# Side-chain substitutions in a minibinder against the M160 SRCR domain

How does one small protein cover a surface that is greasy in one place and charged in the next? That is the problem posed by this SRCR domain of human scavenger receptor cysteine-rich type 1 protein M160, where exposed aromatic rings lie beside acidic loops. Our 93-residue minibinder faces the site with its first and third helices. All structures and binding outcomes here are predicted, not measured.

Target sequence: LRLVNGDGPCSGTVEVKFQGQWGTVCDDGWNTTASTVVCKQLGCPFSFAMFRFGQAVTRHGKIWLDDVSCYGNESALWECQHREWGSHNCYHGEDVGVNCY

Starting binder: GFNLHMDIKAMSPDQLLAEGQKLLDRVVDSLAAGLELSIDEAREIVDTFRENAAYLARLMEKNKGKKRLVKLLDFQRENYLVVADPVEERFLQ

Computed backbone of the complex, before any changes:
Amino acid sequence: LRLVNGDGPCSGTVEVKFQGQWGTVCDDGWNTTASTVVCKQLGCPFSFAMFRFGQAVTRHGKIWLDDVSCYGNESALWECQHREWGSHNCYHGEDVGVNCY
Amino acid sequence: GFNLHMDIKAMSPDQLLAEGQKLLDRVVDSLAAGLELSIDEAREIVDTFRENAAYLARLMEKNKGKKRLVKLLDFQRENYLVVADPVEERFLQ
């Protein structure tokens, strides 16, 4: 898990690594609970974990996760409910970003 | 005090999304740095952010056919409440 193209290590577009490849997360079903899980997993502040408009780095990169649904106590984002890895109906204009505070 | 002024009625939806995110970032950056709020400052933040959230909700209804815009407005509406609710609880209750 990492954040890219943000203002620092705790802001940016969410990427997860699967099968050796970094990919993004689609914002379908996303809410602040999932943002909190991301911020916690990174060791960032999470008192005000917020959605941020993602910035697609490439229009043809992998989108790994879609329909992410978290309870809030997960230690990693991929432990939340989600579609099969790589299964989505999204494009990179729907990539999730977060700001961790 | 904070400068919370946004002329939200004069902004396009795209301007509102961009400027709202800047406002949210300014407020939470200050809170994360340990700024103590007076009761008046806390009330101003809570009232302004809840008004902004309510305006975004009306804008979502007005733009109901534009699914992507409504989704983005809803994300920002939730961001305002993520800040307002804890500020009220901590400083006003």
């Amino acid at each position: 898990l990492r954040l890219v193209n943000g203002d620092g290590p705790c802001s940016g577009t969410v990427e997860v690594k699967f099968q050796g490849q970094w990919g993004t997360v689609c914002d379908d079903g996303w809410n602040t609970t999932a943002s909190t899980v991301v911020c916690k997993q990174l060791g960032c502040p999470f008192s005000f974990a917020m959605f941020r408009f993602g910035q697609a780095v490439t229009r043809h990169g992998k989108i790994w996760l879609d329909d992410v649904s978290c309870y809030g106590n997960e230690s990693a984002l991929w432990e939340c409910q989600h579609r099969e890895w790589g299964s989505h109906n999204c494009y990179h204009g729907e990539d999730v970003g977060v700001n961790c505070y | 005090g904070f400068n919370l002024h946004m002329d939200i009625k004069a902004m396009s939806p795209d301007q509102l999304l961009a400027e709202g995110q800047k406002l949210l970032d300014r407020v939470v950056d200050s809170l994360a740095a340990g700024l103590e709020l007076s009761i008046d400052e806390a009330r101003e933040i809570v009232d302004t952010f809840r008004e902004n959230a309510a305006y975004l909700a009306r804008l979502m209804e007005k733009n109901k056919g534009k699914k992507r815009l409504v989704k983005l407005l809803d994300f920002q509406r939730e961001n305002y409440l993520v800040v307002a609710d804890p500020v009220e609880e901590r400083f006003l209750q």

Each mutant is built on the baseline, the best design so far, and compared with it. Substitutions always refer to the binder.

## p.Leu17Ile

The p.Leu17Ile substitution keeps predicted affinity about at baseline. Either isomer rests against target Phe53 from helix 1, suggesting that this hydrophobic contact tolerates a shift in branching. Leucine stays.

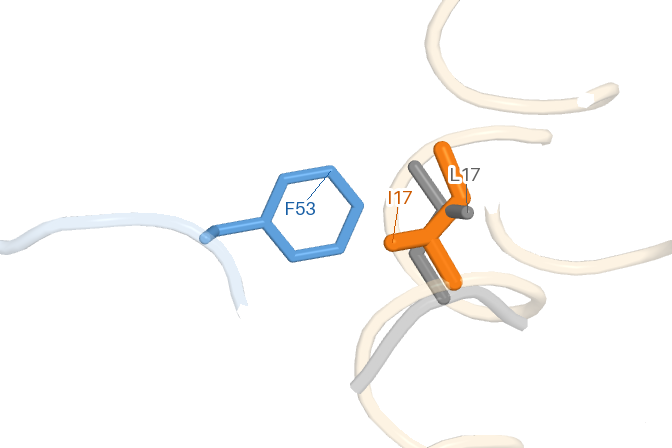
Binder p.Leu17Ile beside target Phe53, with the old side chain gray, the new one orange and the target blue. Each close-up shows one of several predicted models, with close polar atoms joined by dashes; only those that persist from model to model count as bonds in the text.

## p.Arg68Tyr

Next comes p.Arg68Tyr, which hurts modelled binding. On helix 3, tyrosine preserves arginine's contacts with target Glu94 and the Gly93 backbone, but the salt bridge to target Asp27 becomes a hydrogen bond. Losing a positive charge beside acidic loops is the likely cost.

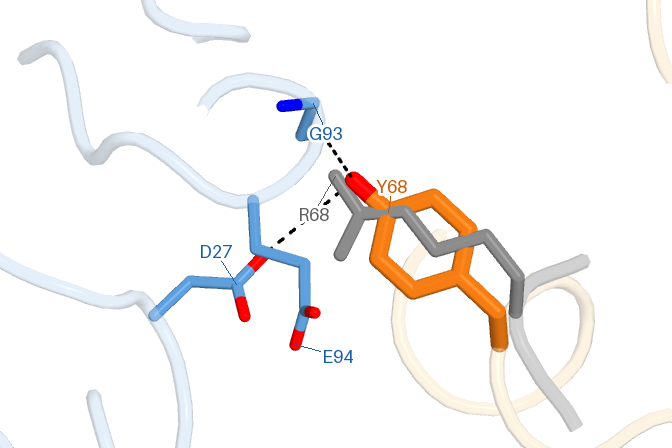
Binder p.Arg68Tyr with target Asp27, Gly93 and Glu94.

## p.Val28Ala/p.Phe75Lys

With p.Val28Ala/p.Phe75Lys, the binder is expected to bind about as tightly. On helix 1, alanine still touches target Tyr101 but loses Phe48. On helix 3, a ring lying against target Asp27, Trp30 and Phe51 gives way to a lysine that hydrogen-bonds to the Asp27 and Trp30 backbones. Binder Arg68 loses its salt bridge, so gains and losses may cancel. The baseline stands.

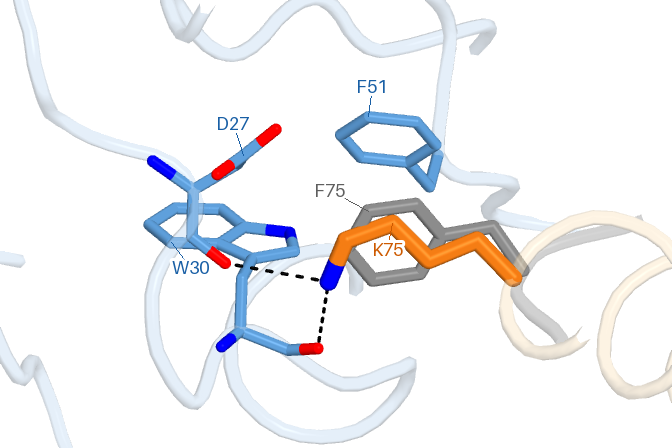
Binder p.Phe75Lys with target Asp27, Trp30 and Phe51.

## p.Phe75Arg

For p.Phe75Arg, predicted affinity worsens. The ring that meets target Trp30 and Phe51 is gone, and the mutant cannot be placed reliably enough to say what arginine does instead. Positive charge alone appears insufficient here.

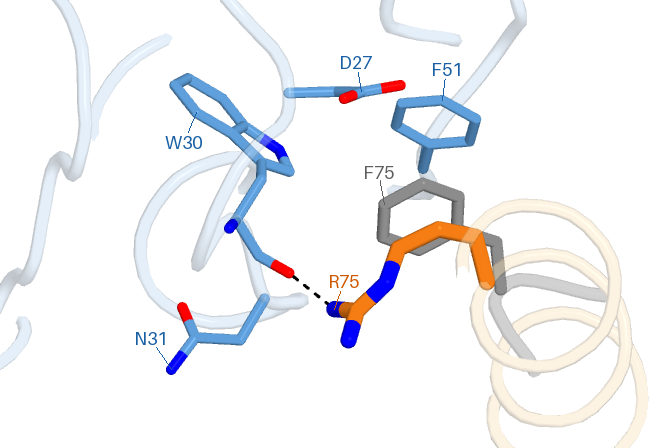
Binder p.Phe75Arg with target Asp27, Trp30, Asn31 and Phe51.

## p.Val28Lys/p.Phe75Arg/p.Val82Ser

The p.Val28Lys/p.Phe75Arg/p.Val82Ser combination sharply decreases computed affinity, and no dependable complex emerges. Besides carrying the unfavorable arginine, it replaces valines that touch target Phe48 with polar residues. Lost hydrophobic cover may deepen the drop.

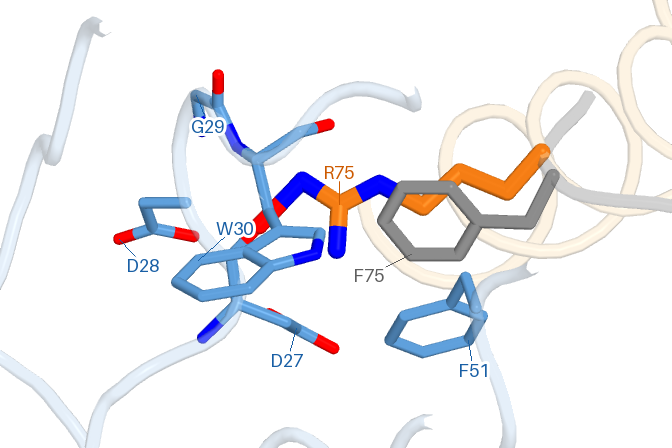
Binder p.Phe75Arg with target Asp27, Asp28, Trp30 and Phe51.

## p.Phe75Met

Relative to the baseline, p.Phe75Met lowers predicted affinity, leaving the binding geometry uncertain. Methionine is hydrophobic, but its flexible chain may be a poor stand-in for a flat ring against target Trp30 and Phe51.

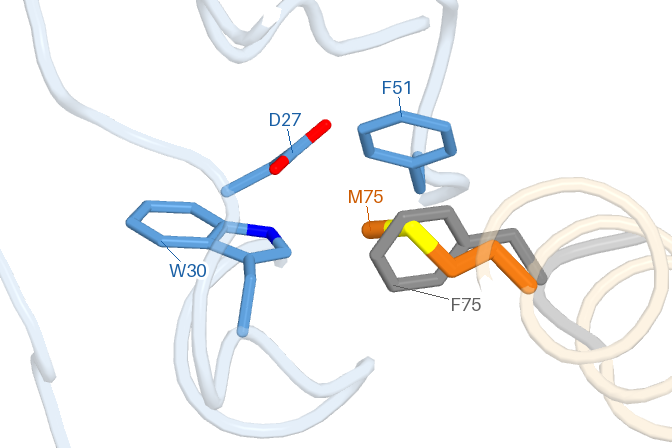
Binder p.Phe75Met with target Asp27, Trp30 and Phe51.

## p.Leu31Met/p.Phe75Trp

We turn to p.Leu31Met/p.Phe75Trp, which badly hurts modelled binding. The original leucine, on helix 1, touches target Phe48. Methionine may disturb that contact, or tryptophan may be too bulky for phenylalanine's place. Without a trustworthy structure, the cause stays open.

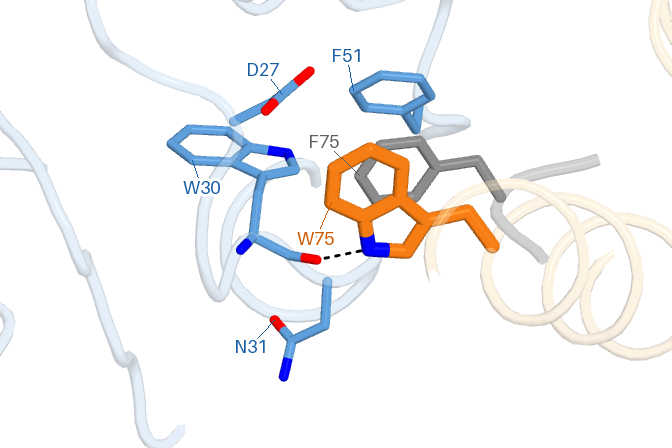
Binder p.Phe75Trp with target Asp27, Trp30, Asn31 and Phe51.

## p.Val28Lys

With p.Val28Lys alone, binding is expected to be about as tight as before. Where valine leans on target Phe48 and Tyr101, lysine hydrogen-bonds to their backbones and lies along Met50 and Asn99. It is not carried forward, but its neutrality suggests that lysine does not by itself explain the triple mutant's fall.

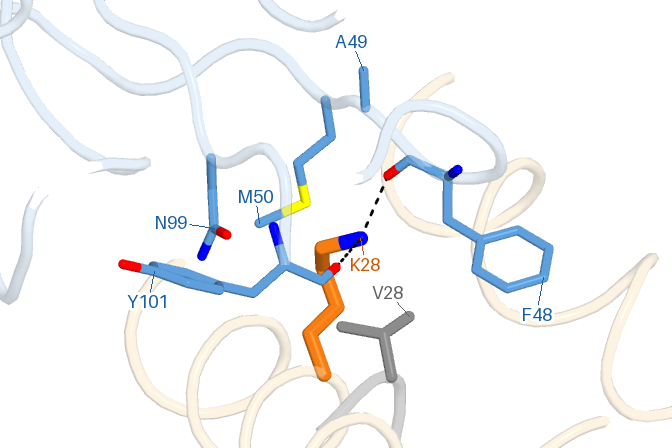
Binder p.Val28Lys with target Phe48, Met50, Asn99 and Tyr101.

## p.Phe75His/p.Asn79Asp

For p.Phe75His/p.Asn79Asp, predicted affinity is roughly maintained. Histidine gives up target Trp30 but hydrogen-bonds to Asp27 and touches Phe51 and Phe53. One helical turn along, aspartate keeps asparagine's hydrogen bond to the target Phe51 backbone and adds a salt bridge to Arg52. Losses elsewhere, including binder Val82's contact with target Phe48, may offset this. Neither substitution is kept.

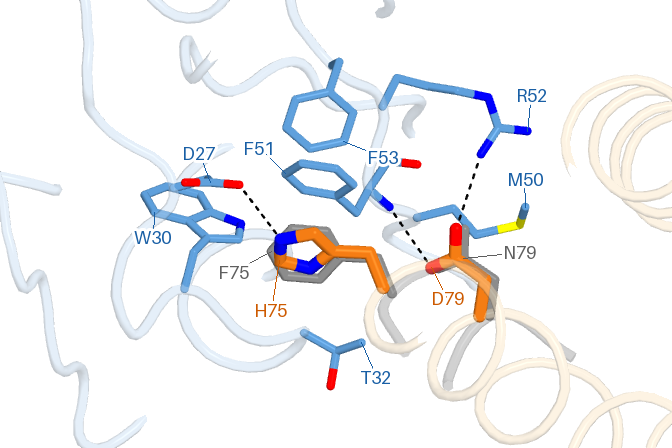
Binder p.Phe75His/p.Asn79Asp with target Asp27, Trp30, Met50, Phe51, Arg52 and Phe53.

## p.Val28Ala/p.Pro86Phe

The p.Val28Ala/p.Pro86Phe pair greatly increases computed affinity and becomes the baseline. Proline on helix 3 touches only target Phe48, whereas phenylalanine also reaches Ser47. Alanine retains target Phe48 and Tyr101 and adds Met50, which binder Val83 now meets too.

An aromatic partner plausibly suits target Phe48, and removing proline may steady the helix. Neither substitution is tested alone, so the credit belongs to the pair.

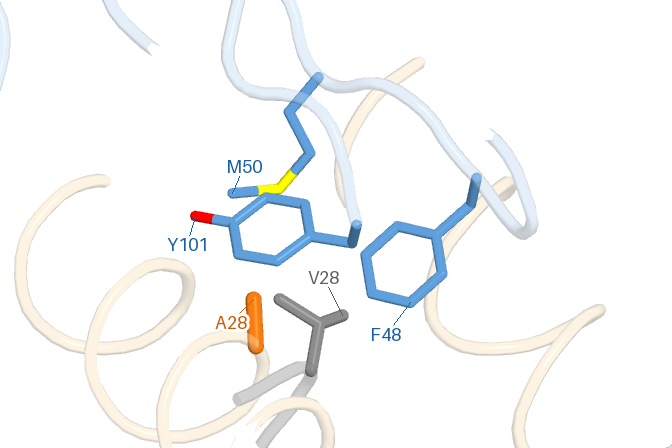
Binder p.Val28Ala with target Phe48, Met50 and Tyr101.

## p.Gln21Phe/p.Asn79Leu

Against the new baseline, p.Gln21Phe/p.Asn79Leu lowers predicted affinity steeply and yields no reliable arrangement. Binder Gln21, on helix 1, only grazes target Met50 and Phe51, while binder Asn79 hydrogen-bonds to the Phe51 backbone. Leucine's side chain cannot make that bond, though crowding by the added ring could also matter.

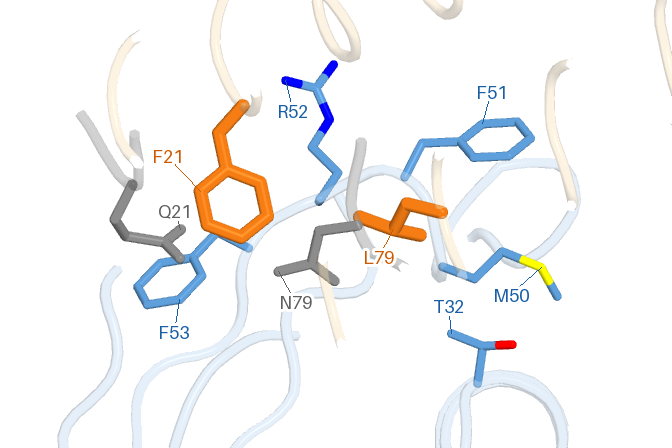
Binder p.Gln21Phe/p.Asn79Leu with target Thr32, Met50, Phe51, Arg52 and Phe53.

## p.Glu78Gln

Next is p.Glu78Gln, which helps modelled binding and is carried forward. Like glutamate, this helix 3 glutamine touches target Asn31 and hydrogen-bonds to the Thr32 backbone, although the other Thr32 contacts disappear. Binder Phe75 also gains target Phe53. The contacts do not clearly explain the improvement; perhaps a neutral amide is cheaper to withdraw from water than a carboxylate.

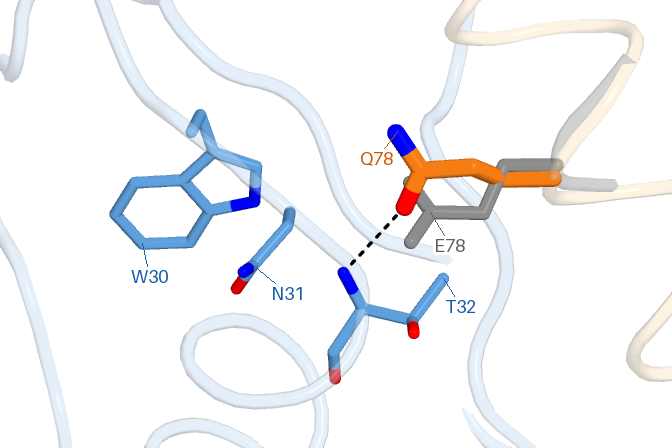
Binder p.Glu78Gln with target Trp30, Asn31 and Thr32.

## p.Leu17Ile/p.Lys67Arg/p.Phe75Lys

With p.Leu17Ile/p.Lys67Arg/p.Phe75Lys, the binder is expected to bind slightly more tightly, and all three enter the baseline. Isoleucine keeps the contact with target Phe53. On helix 3, binder Arg67 forms a salt bridge to target Asp28, where lysine had no lasting partner. Binder Lys75 preserves the ring's packing contacts and adds hydrogen bonds to the target Asp27 and Trp30 backbones. Better pairing with this acidic loop may account for the small gain, but no single substitution can claim it.

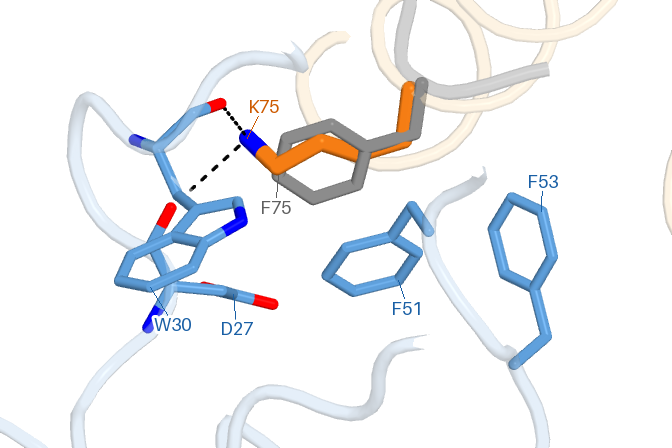
Binder p.Phe75Lys with target Asp27, Trp30, Phe51 and Phe53.

## p.Lys71His/p.Asn79Leu

For p.Lys71His/p.Asn79Leu, predicted affinity worsens greatly, with no convincing bound structure. Binder Lys71, on helix 3, forms salt bridges to target Asp27, Asp28 and Glu94, which a shorter, mostly neutral histidine is unlikely to sustain. Leucine again removes the amide that bonds to the target Phe51 backbone. Either loss could be responsible.

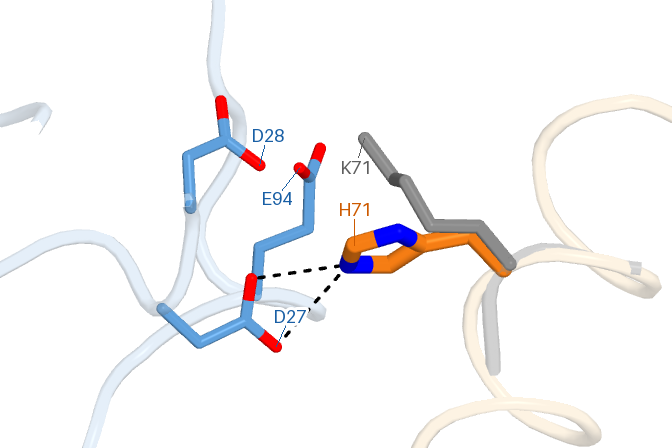
Binder p.Lys71His with target Asp27, Asp28 and Glu94, the old binder superimposed on the new pose.

## p.Glu89Arg

The p.Glu89Arg substitution leaves computed affinity essentially unaltered. Glutamate here on helix 3 has no consistent target contact, while arginine hydrogen-bonds to the target Ser47 backbone. Meanwhile, binder Arg68 trades target Asp27, Gly93 and Glu94 for Tyr91, possibly cancelling any benefit. Glutamate stays.

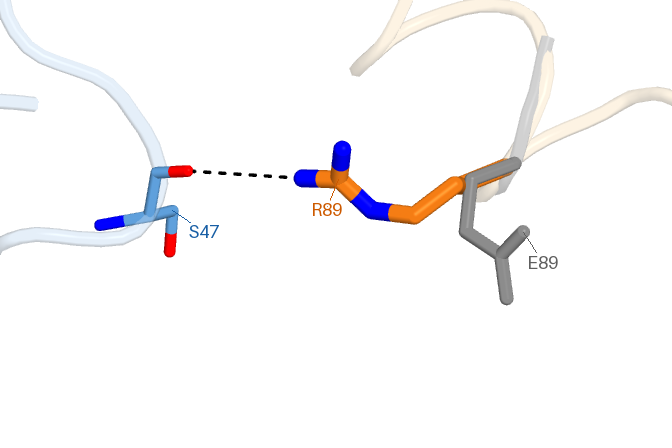
Binder p.Glu89Arg with target Ser47.

## p.Gln78Asn/p.Phe86Leu

Compared with the baseline, p.Gln78Asn/p.Phe86Leu lowers predicted affinity by a wide margin. Asparagine loses target Asn31 and the bond to the Thr32 backbone, only brushing that residue. Leucine keeps target Phe48 but loses Ser47. Both side chains are shorter, so inadequate reach at either position is a plausible cause.

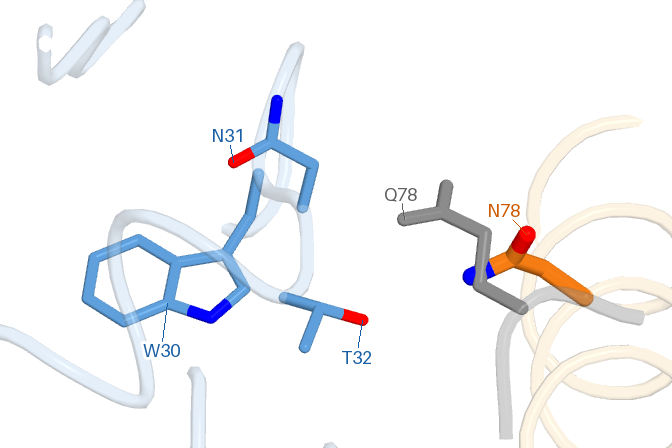
Binder p.Gln78Asn with target Trp30, Asn31 and Thr32.

## What this target wants from a binder

The best design overall carries p.Leu17Ile/p.Val28Ala/p.Lys67Arg/p.Phe75Lys/p.Glu78Gln/p.Pro86Phe. It is predicted to bind far better than the start, with a confidently modelled interface.

Final binder: GFNLHMDIKAMSPDQLIAEGQKLLDRVADSLAAGLELSIDEAREIVDTFRENAAYLARLMEKNKGKRRLVKLLDKQRQNYLVVADFVEERFLQ

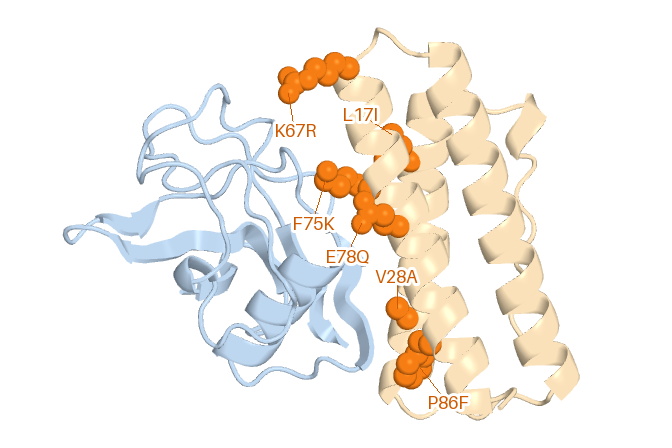
The whole final complex, with the target pale blue, the binder pale orange and side chains that differ from the start as orange spheres.

The predictions favor hydrophobic cover over the target's Phe48, Met50, Phe53 and Tyr101, supplied by binder Ile17, Leu24, Ala28, Leu72, Val82, Val83 and Phe86. The largest gain pairs a small residue at binder position 28 with an aromatic one at 86. Opposite target Asp27, Asp28 and Glu94, they favor long, positively charged side chains at binder positions 67, 68 and 71.

Between these regions, the models prefer polar groups that reach the target backbone: glutamine at binder position 78 and asparagine at 79, where aspartate is also tolerated alongside binder His75. Position 75 follows no simple rule of charge or greasiness. It accepts phenylalanine and, in combination with other substitutions, lysine or histidine.

The predictions argue against arginine or methionine at binder position 75 and tyrosine at 68. They also counsel caution with binder Trp75, His71, Leu79 and shorter side chains at 78 and 86, although each of those warnings comes from mutants carrying more than one substitution.